Target, a trafficking protein particle complex subunit from Arthropoda: MSRQASRLDAKKVNSEFLTLTYGALVTQMLRDFENAEDVNKQLERIGYNMGMRLIEDFLARTSAPRCLEMRETADRIQQAFRIYLNIQPTISNWSPASDEFSLVFDSNPLTEFVELPPDLTNLRYSAILSGCIRGALEMVQLEVQCWFVQDQLKGDNVTELRVKFVRRLEEVIPAGED

Starting binder, a 73-residue minibinder with three helices: MVKSIFAFIDAWFDALEEFLEEQPKINKNFKKIAKELKKYHEEEKKLLSQGKSFSDEQKKKIIKLLKELAKIQ

This is the structural model for those sequences.
């Protein structure tokens, strides 16, 4: 009895703010939009905007310098998953050029109690996460591609999110510079 | 400094509010409840800065709002 009472503490309320509002939004968009791909694009865009906001908080919390290489970048992303989502993905499947890797995890607070109907095979329910990675890295001049190659909501044993370096972004030198 | 989950939820609510402003077809009751939940999230951050947390009464109200949001679906 006392253990069940402690499960109803403030920690569970925090988790439910994100999980339930996210699920409600996905459901609402599936009603309002033509197809799952339109929903995927909006979820990724929302995530992109979140990532742009989160990068400053992440840098302030960790006092980390901005990453220059993908191996360091992968470690920082793993750290961000632990800080913000309390999960630690495994970094694996490095490409020979060290410019592409996987984040592998079997726990995802966004999807803990989610079951997708069979006809939603095109929905990327966790697209907010790929958006967050892309948005955060773009703010530190690193363009990447992020996509899911395995998804537990679609019957896979794990969730696998692939990250690939595209290019380093060079800001135009501000007007007035010599 | 606020808890890291609060920063993530801050970013979520800010992005959600921006998105909902662009979507005139989204149910108005959904938008209203999302606004109320954002206010409770801001309240929680204030309470944390004072070393406090939500009362049981506040938790009950928040859970009721979350359940109402799920019903709109």
């Amino acid at each position: 009895m006392s253990r069940q009472a402690s499960r109803l503490d403030a920690k569970k309320v925090n988790s439910e703010f994100l999980t339930l509002t996210y699920g409600a939004l996905v459901t609402q968009m599936l009603r309002d939009f033509e197809n799952a791909e339109d929903v995927n694009k909006q979820l990724e865009r929302i995530g992109y905007n979140m990532g742009m906001r989160l990068i400053e908080d992440f840098l302030a919390r960790t006092s980390a310098p901005r990453c220059l290489e993908m191996r360091e970048t992968a470690d920082r992303i793993q750290q961000a998953f632990r800080i913000y989502l309390n999960i630690q993905p495994t970094i694996s499947n490095w490409s020979p050029a060290s410019d592409e890797f996987s984040l592998v995890f079997d726990s995802n607070p966004l999807t803990e109690f989610v079951e997708l109907p069979p006809d939603l095979t095109n929905l990327r329910y966790s697209a907010i996460l790929s958006g967050c990675i892309r948005g955060a890295l773009e703010m530190v001049q690193l363009e990447v591609q992020c996509w899911f190659v395995q998804d537990q909501l679609k019957g896979d044993n794990v969730t696998e999110l692939r990250v690939k370096f595209v290019r380093r972004l060079e800001e135009v030198i501000p007007a007035g510079e010599d | 400094m606020v808890k890291s989950i609060f920063a993530f939820i801050d970013a979520w609510f800010d992005a959600l509010e921006e998105f909902l402003e662009e979507q005139p077809k989204i149910n108005k009751n959904f938008k209203k409840i999302a606004k109320e939940l954002k206010k409770y999230h801001e309240e929680e951050k204030k309470l944390l800065s004072q070393g406090k947390s939500f009362s049981d009464e506040q938790k009950k109200k928040i859970i009721k709002l979350l359940k109402e949001l799920a019903k709109i679906q």

The site is largely helical, with a hydrophobic surface bordered by charged residues. The binder's first helix lays Phe8, Trp12 and Phe19 along target residues including Leu18, Leu25 and Met50, and forms salt bridges with target Arg45 and Arg53. Its other two helices cover the target's Phe17, Leu20 and Ala24. All structures and binding outcomes described here come from computation, not measurement.

## Mutant 1: A11I

A11I is predicted to make the binder neither tighter nor looser than the starting design, which remains the baseline. In the first helix, Ala11 rests against target Met50, Arg53 and Leu54. Isoleucine reaches only the same partners, while a few contacts elsewhere lapse, including that of binder Trp12 with target Ile46. The extra bulk seems tolerated but unrewarded.

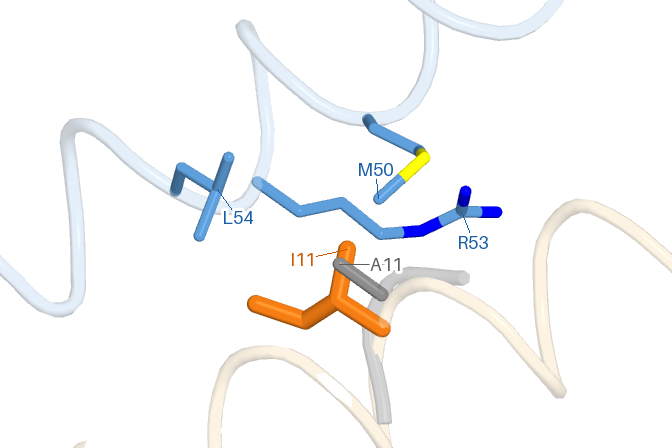
A11I beside target Met50, Arg53 and Leu54, with the old side chain gray, the new one orange and target residues blue. These views use one predicted model apiece and draw its polar contacts as dashes; the text follows the consensus of the predictions, so the two can differ.

## Mutant 2: I5Q

Predicted binding after I5Q is better than that of the baseline, and the mutation is kept. Ile5, in the first helix, only grazes target Asn14 and Tyr84, and glutamine just as lightly meets target Lys11 and Asn14. An amide may suit this polar margin better than a hydrocarbon. Binder Leu69 also gains target Leu20, but the contacts offer no firm explanation.

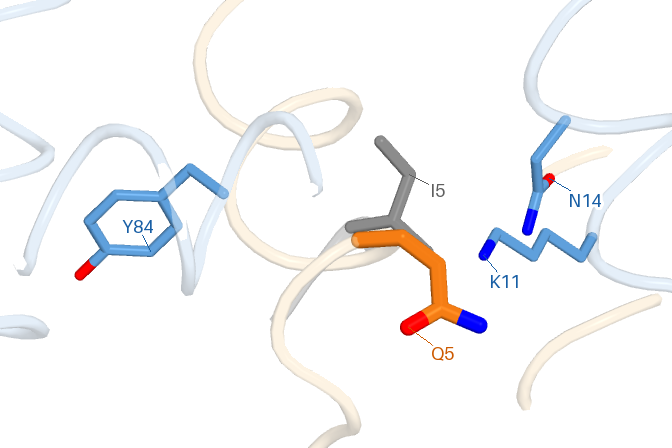
I5Q with target Lys11, Asn14 and Tyr84.

## Mutant 3: I26F

The expectation is that I26F leaves binding unchanged, so the baseline stands. Ile26, in the loop after the first helix, leans on target Gln28. Phenylalanine extends the contact to target Leu25 and Met29, natural partners for a ring, while binder Ile9 loses target Asn14. Broader local packing brings no evident net benefit.

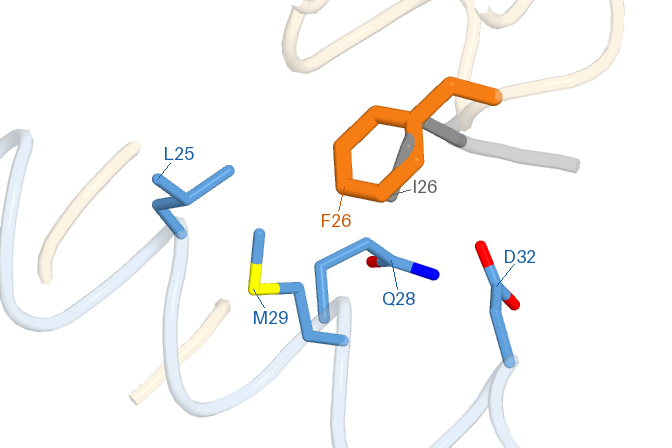
I26F with target Leu25, Gln28, Met29 and Asp32.

## Mutant 4: I72M

For I72M, the computed change in binding is an increase, and this mutant becomes the baseline. Ile72, at the end of the third helix, touches target Gln28 and makes a backbone hydrogen bond to target Arg31. Methionine instead settles on target Ala24, and binder Leu66 picks up target Glu16. A flexible, unbranched chain plausibly fits better over the small alanine.

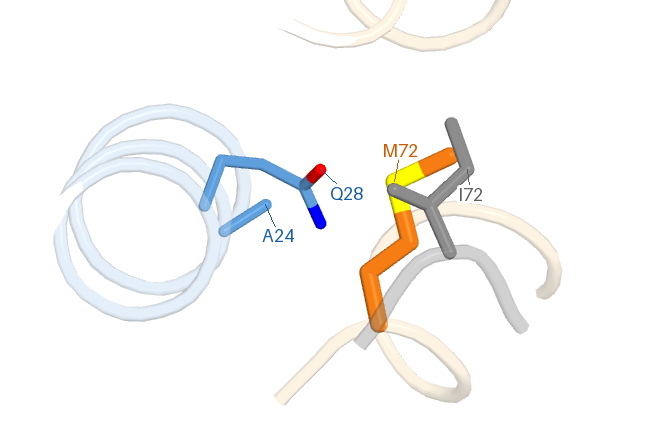
I72M with target Ala24 and Gln28.

## Mutant 5: K3E, A15E, Q58D

Together, K3E, A15E and Q58D are expected to make the binder neither tighter nor looser, and none is kept. In the first helix, Ala15 contacts target Asn49; glutamate adds target Met50 and a salt bridge to target Arg53. Where Lys3 skims target Arg61, Glu3 makes a backbone hydrogen bond. Position 58, in the third helix, has no lasting target contact in either form. The cost of desolvating the charges may offset the new bonds.

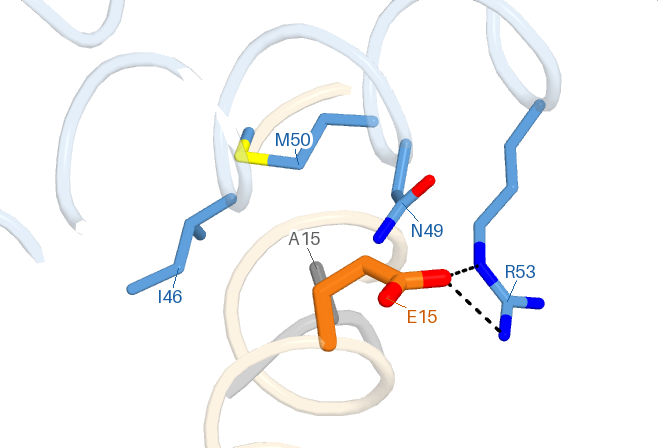
A15E with target Ile46, Asn49, Met50 and Arg53.

## Mutant 6: L20F, E44R, L66F

Modelled binding after L20F, E44R and L66F is on par with the baseline, which is retained. In the second helix, Arg44 replaces glutamate's glancing contacts with a hydrogen bond to target Asn14 and packing against target Phe17. In the third, Phe66 meets the same target residues as leucine: Glu16, Phe17 and Leu20. Binder position 20 gives up a faint contact with target Leu25. Neither new ring finds an additional steady partner, which may explain the even result.

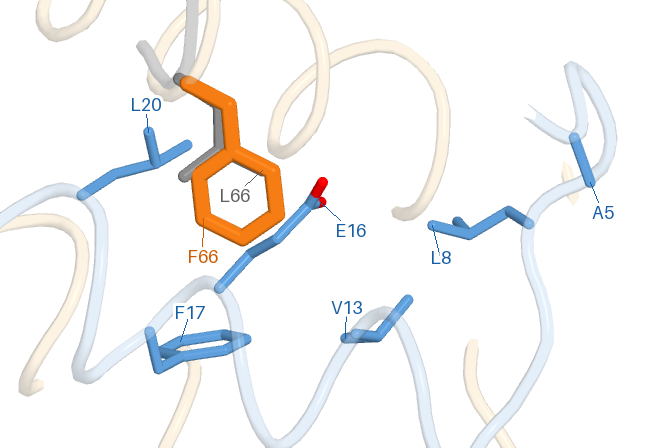
L66F with nearby target residues, including Glu16, Phe17 and Leu20.

## Mutant 7: A7L, E44D, M72E

The prediction is that A7L, E44D and M72E greatly weaken binding, and they are discarded. Glu72 loses methionine's hold on target Ala24 and only brushes target Gln28 and Arg31, while binder Leu66 loses target Glu16 and Phe17. Asp44 retains just a faint contact with target Asn14, and Leu7 stays as marginal as alanine. A charge replacing a hydrophobic contact may loosen the third helix, though no single mutation can be blamed.

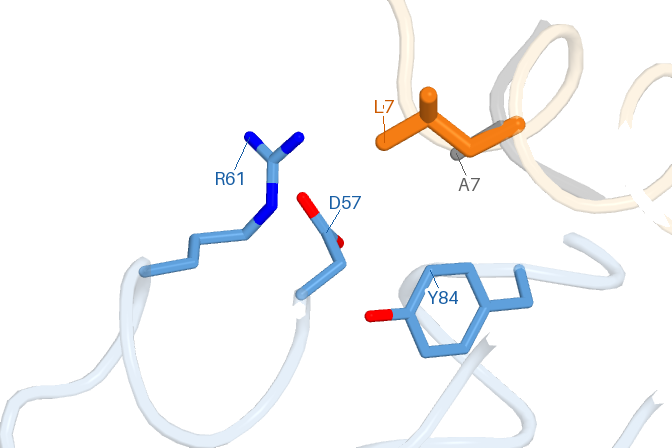
A7L with target Asp57, Arg61 and Tyr84.

## Mutant 8: M1S, S4G, I26F

M1S, S4G and I26F are predicted to make a tighter binder, and all three enter the baseline. Met1 has no stable partner, whereas Ser1 forms a backbone-to-backbone hydrogen bond with target Ile83. Gly4 surrenders serine's bond to that residue, and binder Val2, Gln5 and Phe6 gather on target Val13 as packing on target Asn14 recedes. Phe26 again covers target Leu25, Gln28 and Met29. Since I26F alone is neutral on an earlier baseline, the rearranged N-terminus may contribute, by itself or together with the ring.

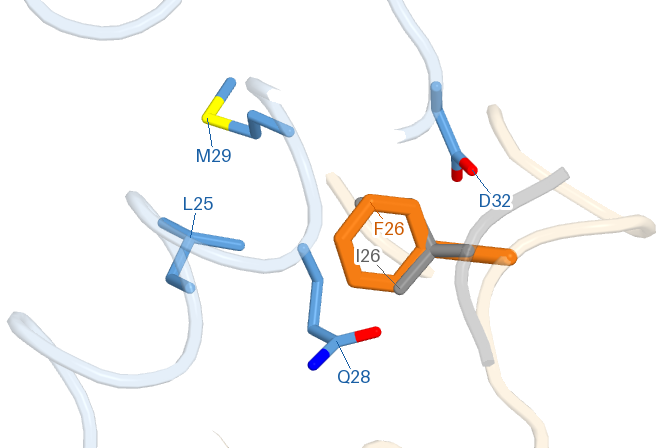
I26F with target Leu25, Gln28, Met29 and Asp32.

## Mutant 9: W12N

The computed effect of W12N is a decrease in binding, so tryptophan stays. From the middle of the first helix, Trp12 contacts target Leu18, Thr21, Tyr22, Leu25, Ile46, Met50 and Ile128, and hydrogen-bonds to the threonine. Asparagine keeps only target Leu18 and Met50. The indole apparently fills a hydrophobic pocket while satisfying a polar group, which the small amide fails to do.

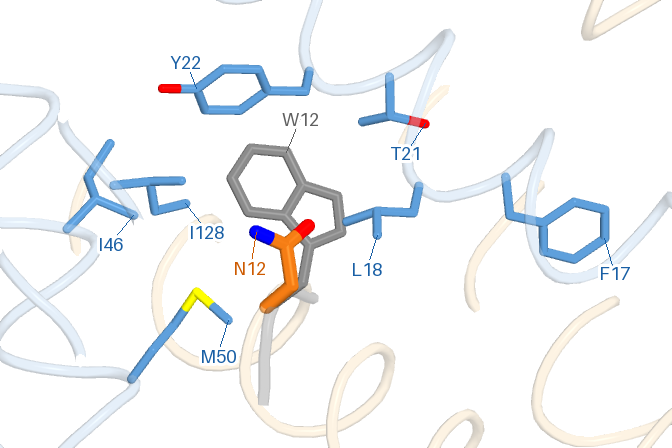
W12N among target residues including Leu18, Thr21, Tyr22 and Met50.

## Mutant 10: E18T, F30M, L66F

Predicted binding after E18T, F30M and L66F is worse than the baseline's, and the set is dropped. In the first helix, Thr18 cannot replace glutamate's salt bridge to target Arg53. In the second, Met30 keeps target Ala24 and Leu25 but loses the ring's contact with target Thr21. Phe66 retains leucine's partners, while binder Met72 leaves target Ala24. The lost charge and thinner packing are both plausible causes.

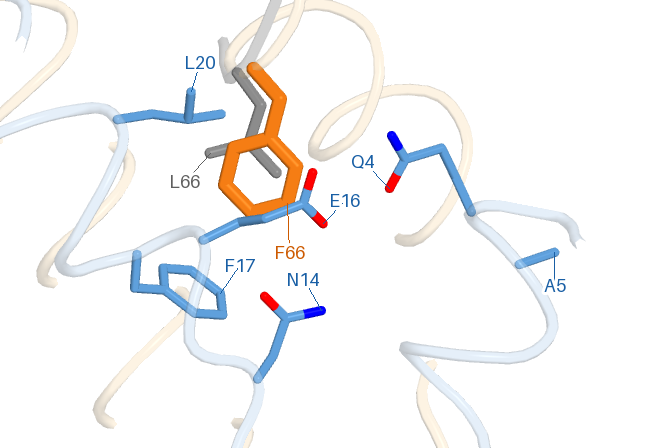
L66F with nearby target residues, including Asn14, Glu16, Phe17 and Leu20.

## Mutant 11: D14A

D14A is expected to leave binding unchanged and is not adopted. Asp14, in the first helix, forms a salt bridge with target Arg53; alanine preserves only the packing. The bridge seems dispensable, perhaps because binder Glu18 still pairs with the same arginine.

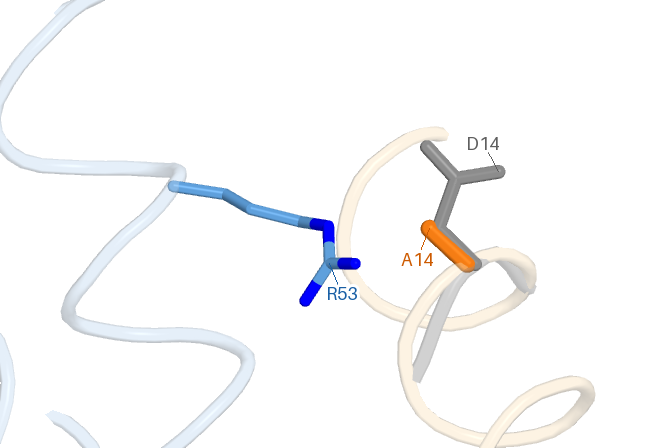
D14A with target Arg53.

## Mutant 12: F13M, E18D, L37F

For F13M, E18D and L37F, computed binding decreases, and the baseline holds. Phe13, in the first helix, lies against target Phe17 and Thr21, whereas methionine finds no steady partner. In the second helix, Phe37 keeps leucine's contact with target Phe17 and adds target Thr21. Asp18 preserves the salt bridge to target Arg53, and the binder's N-terminal packing shifts from target Val13 to Asn14. Losing the Phe13 ring is a reasonable, though unisolated, explanation.

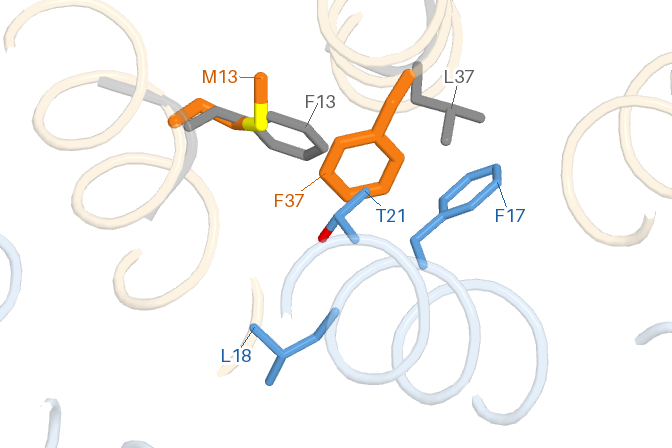
L37F and F13M with target Phe17, Leu18 and Thr21.

## Mutant 13: A15E

A15E alone is modelled as making the binder neither tighter nor looser, and alanine is retained. Ala15 here touches target Met50. Glutamate adds target Asn49 and a salt bridge to target Arg53, but binder Glu18 loses its own bridge to that arginine. One acid appears simply to substitute for another.

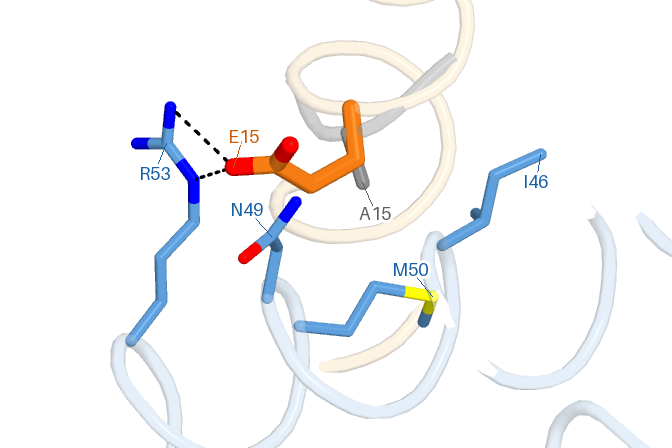
A15E with target Ile46, Asn49, Met50 and Arg53.

## Mutant 14: K3M, A7M, F8Y

Computed binding after K3M, A7M and F8Y, all in the first helix, is worse than the baseline's, so none is kept. Tyr8 has the same partners as phenylalanine, target Leu18, Met50, Leu54, Tyr84 and Leu85, but may pay to bury its hydroxyl among them. Met3 trades a backbone hydrogen bond to target Arg61 for packing, and Met7 presses on target Asp57, which alanine hardly reaches. The contacts with target Val13 also disappear. These possible costs cannot be separated.

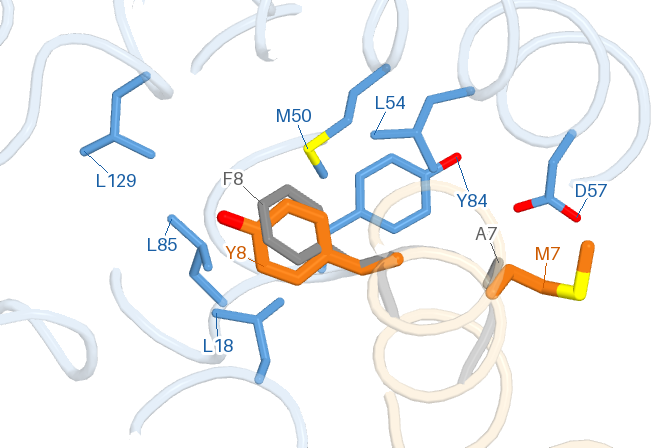
F8Y and A7M with target residues including Leu18, Met50, Leu54, Asp57 and Tyr84.

## Mutant 15: Q73M

The prediction is that Q73M leaves binding unchanged, and the baseline stays. The terminal Gln73 only skims target Thr27, while methionine lies across target Leu20, Gly23 and Ala24. Ordering a mobile chain end may cost as much as this packing returns.

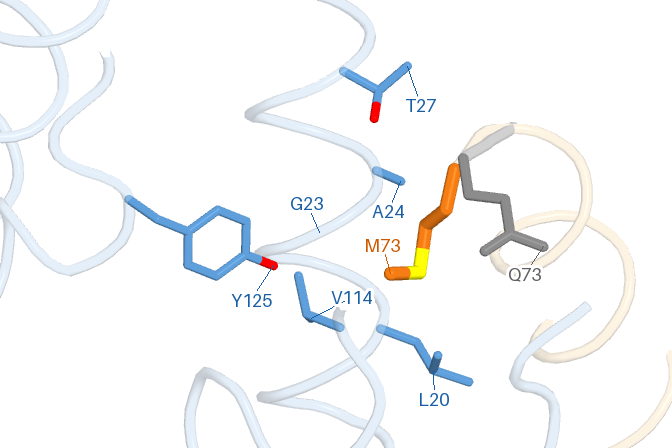
Q73M with target residues including Leu20, Gly23, Ala24 and Thr27.

## Mutant 16: S1Q, D14W, N27L

The modelled effect of S1Q, D14W and N27L is a decrease in binding, and they are set aside. Gln1 loses serine's backbone bond to target Ile83. In the loop, Leu27 still touches target Gln28 but lacks asparagine's hydrogen bond. Trp14 lies against target Asn49 and Arg53, and that arginine loses its salt bridges to both binder positions 14 and 18. Added hydrophobic surface seemingly fails to repay the combined polar losses.

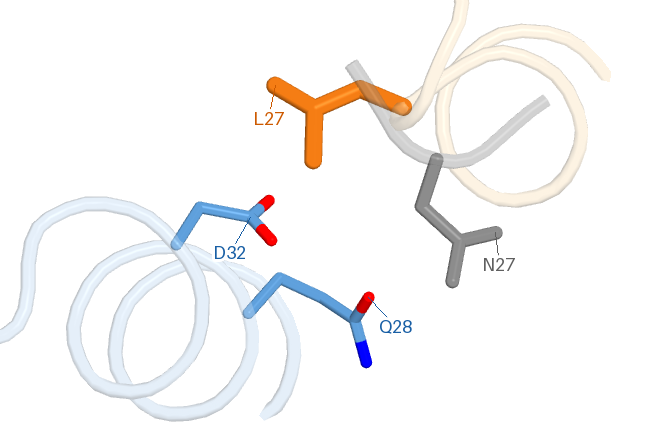
N27L with target Gln28 and Asp32.

## The resulting design

The best design is mutant 8, which carries M1S, S4G, I5Q, I26F and I72M. It is predicted to bind far better than the starting design, and its interface is modelled with confidence.

Final sequence: SVKGQFAFIDAWFDALEEFLEEQPKFNKNFKKIAKELKKYHEEEKKLLSQGKSFSDEQKKKIIKLLKELAKMQ

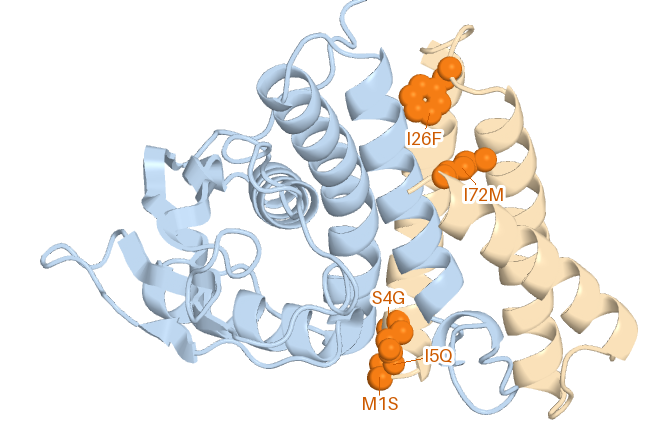
The whole final complex, with the target pale blue, the binder pale orange and side chains that differ from the start as orange spheres.

## What this target wants

The predictions favor an aromatic face on the binder's first helix. The clearest case is Trp12, in the pocket around target Thr21, Tyr22 and Met50. Combined mutants suggest keeping phenylalanine at binder positions 8, 13 and 30 as well.

At the margins, they favor polar Gln5 and a flexible, hydrophobic Met72 over target Ala24. The small Ser1 and Gly4 and the aromatic Phe26 are favored as a group. Target Arg53 appears to want an acidic partner, such as binder Glu18, but additional acids bring no predicted gain.

The predictions argue against a small polar residue at binder position 12. Less certainly, they disfavor an acid at 72, a hydroxyl on the ring at 8, and removing several polar bonds at once. Extra hydrophobic bulk at 11 or 73 earns no predicted advantage.